# A nanobody against an archaeal Roadblock/LAMTOR2 domain protein

The binder covers one face of the target's N-terminal helix, a neighbouring loop, and the edges of a strand and a second helix. The target is a Roadblock/LAMTOR2 domain-containing protein from Archaea. All structures and binding effects described here are computed, not measured.

Target sequence: MSELSAIRIALDELRKTEHVLDAALVSRGGMFIMGGTPKEVHRETFAAMSAIIFGAAETTSSELREHLVKVRVELAEQIVFLIGVGPKHLIAIITDLEADEEMIVQKSKGLIPKVELML

Starting nanobody: QVQLVESGGGSVQAGGSLRLSCAASGSTSSLKTTAWFRQAPGKGREGVAVINGSPYIFDAVKGRFTISQDNAKNTLYLQMNSLKPEDTAMYYCAASEFYISLDLQGLPELYDYWGQGTQVTVSS

Numbering runs sequentially along each chain, not by an antibody scheme. Every edit is in the binder, and each mutant is built on and compared with the incumbent, the best design so far.

## CDR3 across the helix and loop

Under F98E, predicted affinity falls steeply. The binder's Phe98 rests against target residues Arg8, Leu11, Asp12, Arg15 and Gly35, whereas the mutant cannot be placed reliably. The ring probably fills a largely nonpolar patch that suits a carboxylate poorly.

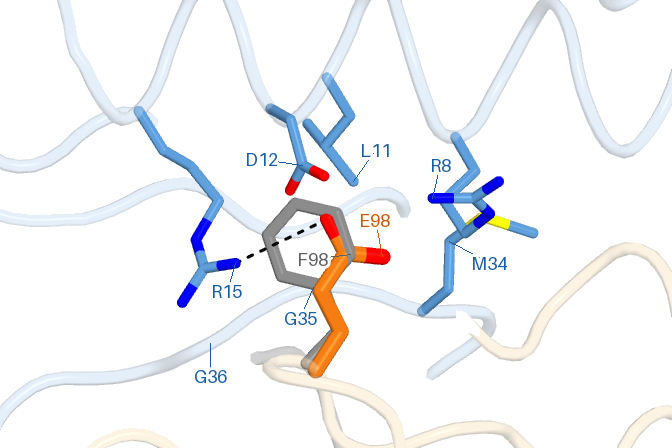
F98E beside target Arg8, Leu11, Asp12, Arg15 and Gly35, with the old side chain gray, the new one orange and target residues blue. In every panel, a dashed line is a polar contact in that particular model; the discussion ignores those that don't recur across predictions.

Y99T with I100P produces much looser predicted binding and no dependable pose. Tyr99 lies against the target's Phe32 and Arg43 and forms a backbone hydrogen bond with Gly35, while Ile100 only grazes the target. Either the lost ring or proline's backbone constraint could be responsible.

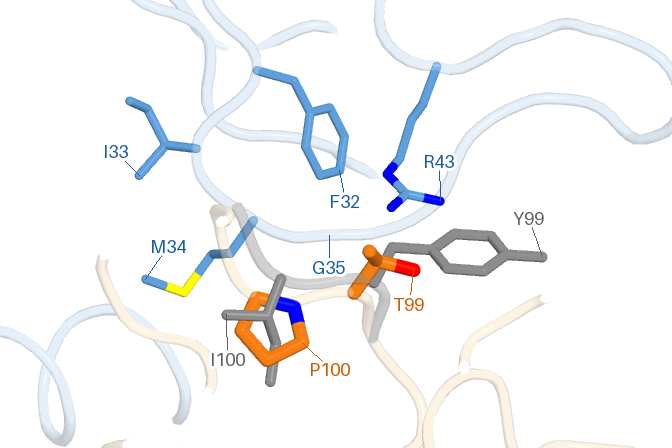
Y99T and I100P, laid onto the earlier design's pose, near target Phe32, Ile33, Met34, Gly35 and Arg43.

## CDR1 and CDR2

The K32R mutant looks like a better binder in the model and becomes the incumbent. Arginine keeps the lysine's salt bridge to target Asp22 but gives up its packing on Gly36. Its guanidinium group may pair better with the carboxylate, though the contacts alone do not explain the gain.

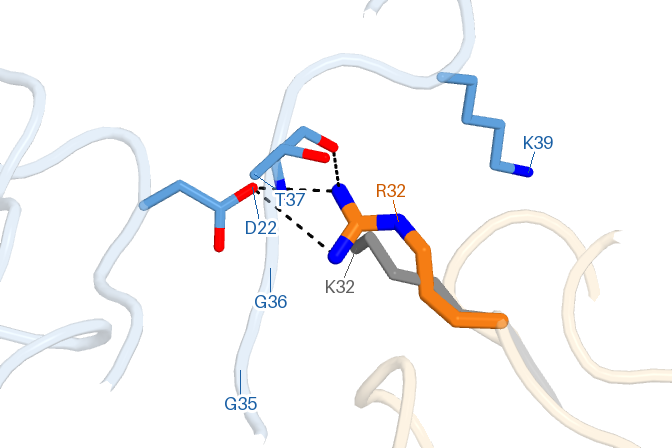
K32R near target Asp22, Gly36 and Lys39.

Per the model, G53L probably impairs recognition of the target. Gly53 hardly reaches target Arg43. Leucine packs against it, but the neighbouring binder residue, Asn52, loses its backbone hydrogen bond to that arginine.

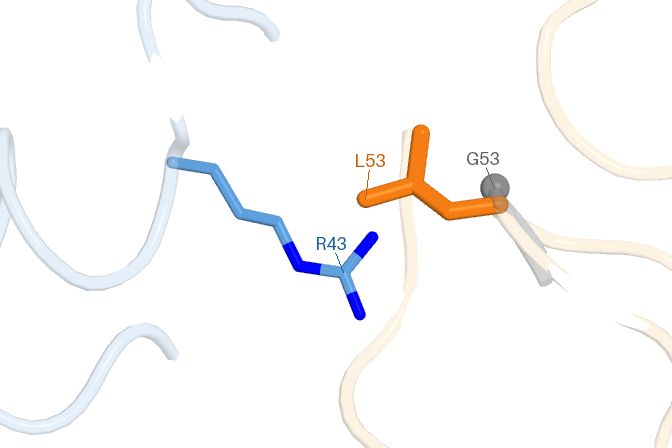
G53L beside target Arg43.

Predicted affinity following S29P with G53I turns out lower. Neither residue at position 29 contacts the target steadily. Ile53 leans on target Arg43, the Asn52 hydrogen bond again disappears, and the binder's Leu104 leaves target Leu4. The resemblance to G53L points to position 53, although proline may contribute.

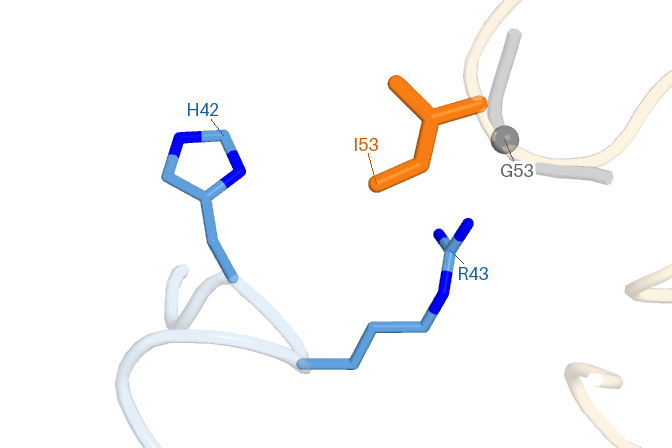
G53I near target His42 and Arg43.

## Around Arg8 and Arg43

The computed effect of E109D on binding is neutral, and Glu109 stays. The shorter acid keeps hydrogen bonds to target Ser2 and Arg8, and trades packing on Ser5 for a backbone hydrogen bond. The binder's Asp112 gains packing on Arg8, while Leu110 loses it and Leu104 leaves target Leu4. These shifts apparently balance.

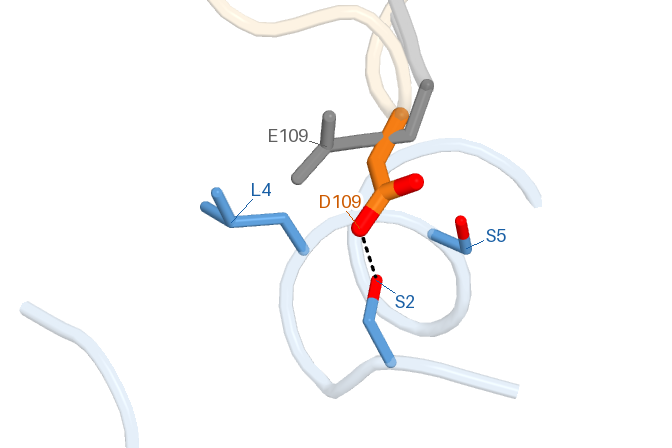
E109D near target Ser2, Leu4 and Ser5.

Under G53W, modelled affinity moves downward. Tryptophan contacts target Arg43, again at the expense of the Asn52 hydrogen bond. Aliphatic and aromatic replacements behave alike, suggesting that bulk here disturbs how CDR2 meets the arginine.

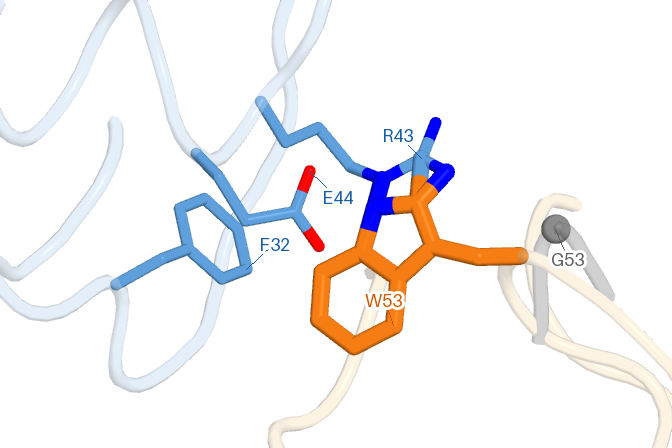
G53W near target Phe32, Arg43 and Glu44.

D112Y produces looser predicted binding than the incumbent. A salt bridge to target Arg8 gives way to ring packing, and the binder's Glu97 gains packing on target Arg15. An acid may suit this positively charged neighbourhood better than a neutral ring.

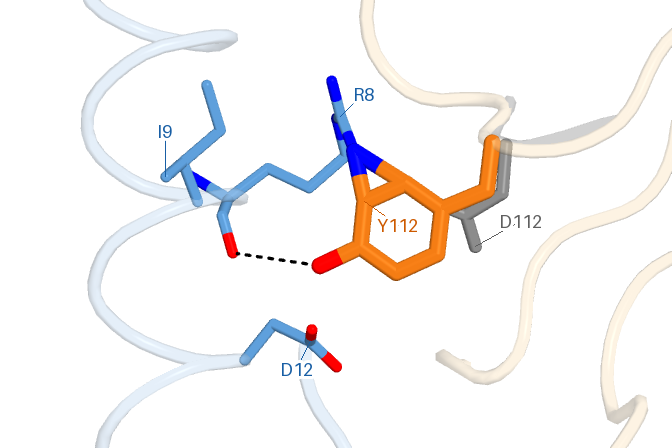
D112Y near target Arg8, Ile9 and Asp12.

The N52D mutant is predicted to be a better binder and takes over as the incumbent. A salt bridge to target Arg43 replaces the backbone hydrogen bond. Aspartate adds a complementary charge with almost no change in size, which probably accounts for the gain.

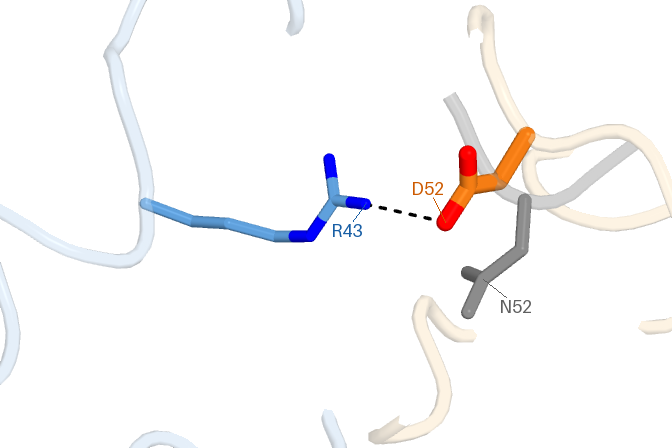
N52D beside target Arg43.

## The target's loop and N-terminus

Per the model, S29D with L102P probably leaves recognition intact, and neither edit is kept. Where Ser29 only brushes target Lys39, Asp29 makes a backbone hydrogen bond to it. The binder's Arg32 also packs against Lys39, bringing like charges together and perhaps offsetting that bond. Position 102 has no stable contact before or after.

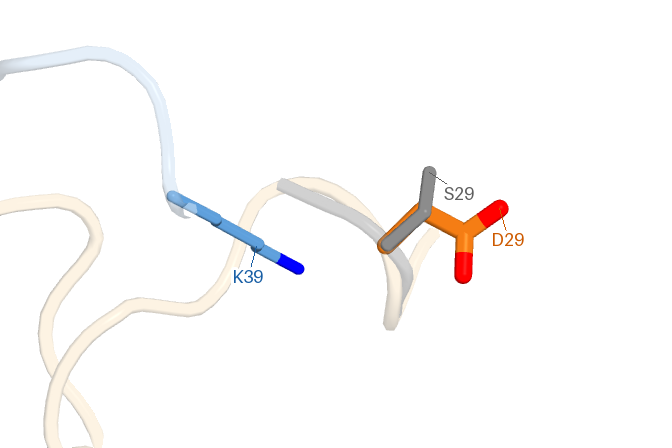
S29D beside target Lys39.

Computed affinity following I100T turns out lower. Ile100 only skims the target's loop, whereas threonine packs on Met34. However, the binder's Ser101 loses a hydrogen bond to the backbone of target Ile33, Glu109 loses its contacts with target Ser5 and Arg8, and Arg32 approaches the like-charged Lys39. Isoleucine may therefore help by shaping CDR3.

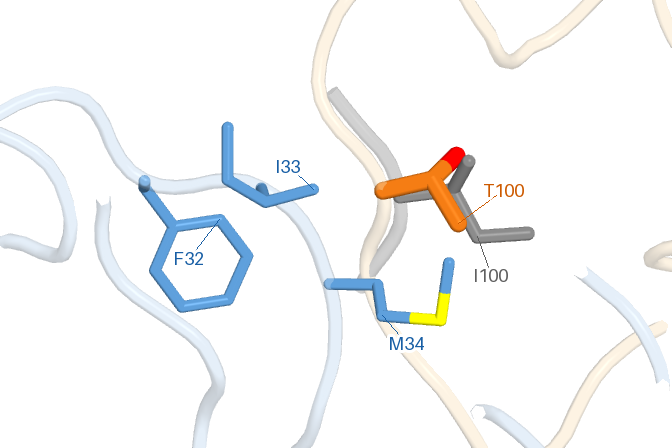
I100T near target Phe32, Ile33 and Met34.

The effect of L110V on predicted binding is neutral, so leucine stays. Valine retains target Leu4 and Met34 but no longer reaches Arg8, while the binder's Phe98 picks up Met34. A smaller hydrophobic side chain seems sufficient.

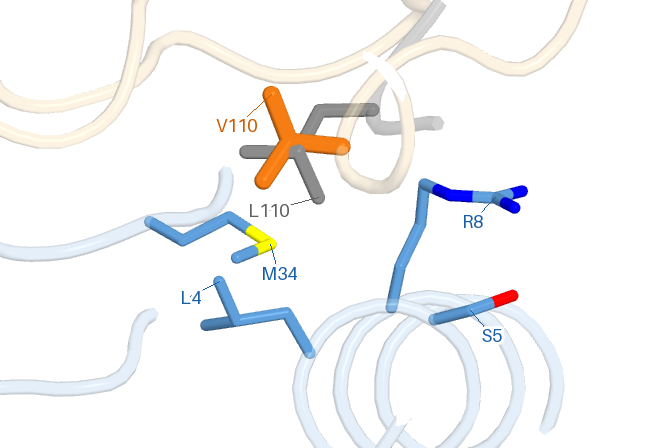
L110V near target Leu4, Ser5, Arg8 and Met34.

Under L107Y with D112E, predicted affinity moves upward, and both edits enter the incumbent. Tyr107 packs on target Leu4, which Leu107 scarcely reaches. The binder's Glu109 also gains contact with Leu4 as Leu104 withdraws. Glu112 keeps the negative charge but loses the salt bridge to target Arg8, so that bridge appears dispensable. Better coverage of Leu4 is a plausible explanation, but neither edit is tested alone.

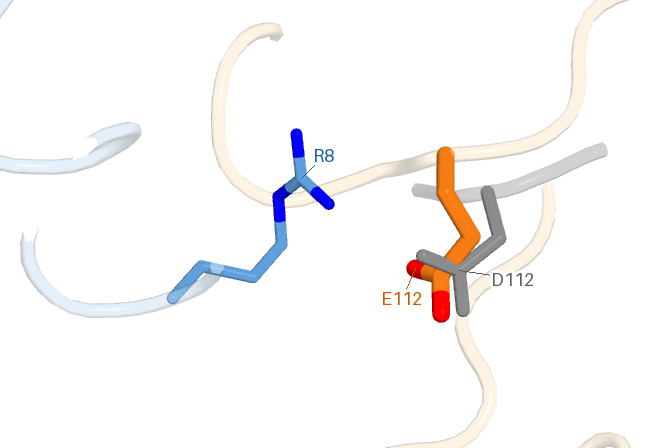
D112E beside target Arg8.

## CDR3 and the flanking salt bridges

E97Q with S101T produces looser modelled binding. Glu97 forms a salt bridge with target Arg15 while sitting near the like-charged Asp12, and glutamine instead hydrogen-bonds to both. Thr101 keeps the packing and backbone pairing with target Ile33, but its other hydrogen bond moves from the Ile33 backbone to that of Phe32. The binder's Glu109 also leaves target Leu4. Either edit could carry the cost.

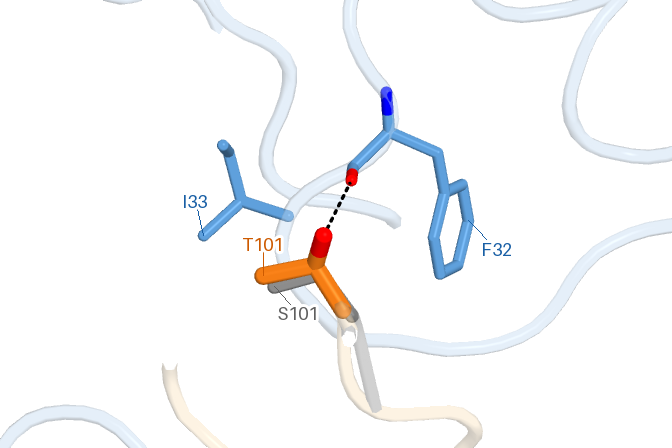
S101T near target Phe32 and Ile33.

The mutant combining D52N and Y107T looks like a worse binder in the model. Position 52 reverts from a salt bridge with target Arg43 to a backbone hydrogen bond. Thr107 still touches target Leu4, but the binder's Glu109 no longer does. The reversal agrees with the N52D result, leaving threonine's share uncertain.

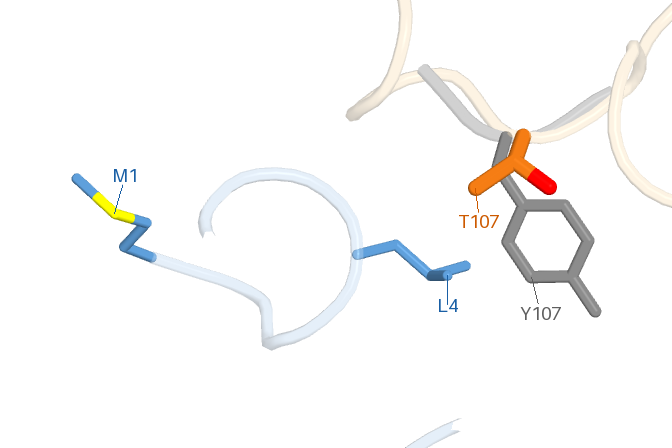
Y107T near target Met1 and Leu4.

Per the model, F98E with Y111W probably impairs recognition severely. Glu98 keeps some packing and bridges to target Arg15, but loses Arg8 and sits near the like-charged Asp12. The binder's Glu97 switches its salt bridge from Arg15 to Lys16, and Arg32 nears Arg15 while bonding to the backbone of target Thr37. Position 111 only grazes Arg8 with either ring. Since F98E alone is also very damaging, it is the likely cause.

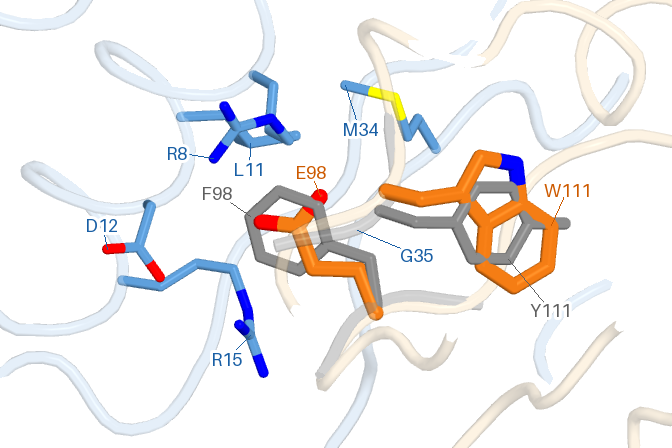
F98E and Y111W near target Arg8, Leu11, Asp12, Arg15 and Gly35.

Predicted affinity following E109M turns out lower. Methionine keeps the glutamate's contacts with target Leu4, Ser5 and Arg8 and adds Met1, while the binder's Leu104 regains Leu4. Yet Arg32 loses its salt bridge to target Asp22. That loss may outweigh the extra packing, although the local contacts do not explain why it occurs.

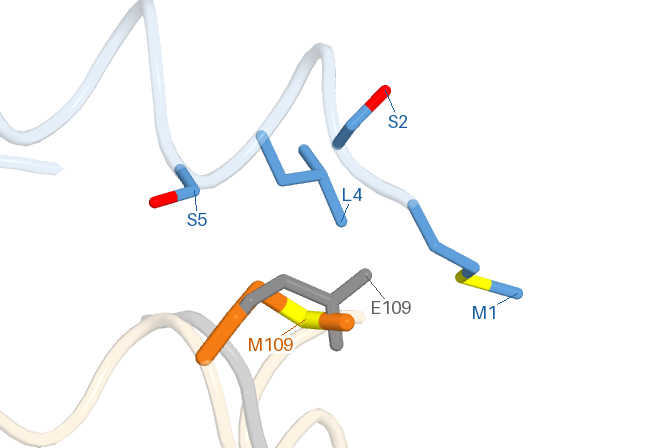
E109M near target Met1, Ser2, Leu4 and Ser5.

## The complete interface

The best design carries K32R, N52D, L107Y and D112E. It is predicted to bind far better than the starting nanobody, and its interface is modelled with confidence.

Final sequence: QVQLVESGGGSVQAGGSLRLSCAASGSTSSLRTTAWFRQAPGKGREGVAVIDGSPYIFDAVKGRFTISQDNAKNTLYLQMNSLKPEDTAMYYCAASEFYISLDLQGYPELYEYWGQGTQVTVSS

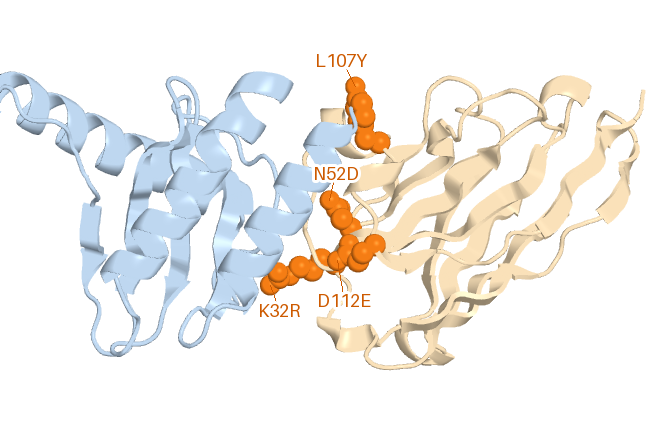
The final complex, with the target pale blue, the binder pale orange and side chains that differ from the start as orange spheres.

The predictions favor a CDR3 core with Phe98 against the target's helix around Leu11, and Tyr99 and Ser101 hydrogen-bonded along the backbone of its loop. Ile100 is worth keeping despite its slight contact, and the case for Tyr99 and Ser101 rests on paired edits.

Around that core, they favor complementary charges on the binder: arginine at 32 for target Asp22, aspartate at 52 for Arg43 and, less certainly, glutamate at 97 for Arg15. Target Leu4 is covered by Tyr107, which is favored together with Glu112, and by leucine or valine at 110. Either acid serves at 109.

The predictions argue against glutamate at 98, bulky side chains in place of Gly53, threonine at 100, methionine at 109 and tyrosine at 112. On this surface, added packing tends to be a poor trade when it costs a hydrogen bond or salt bridge elsewhere.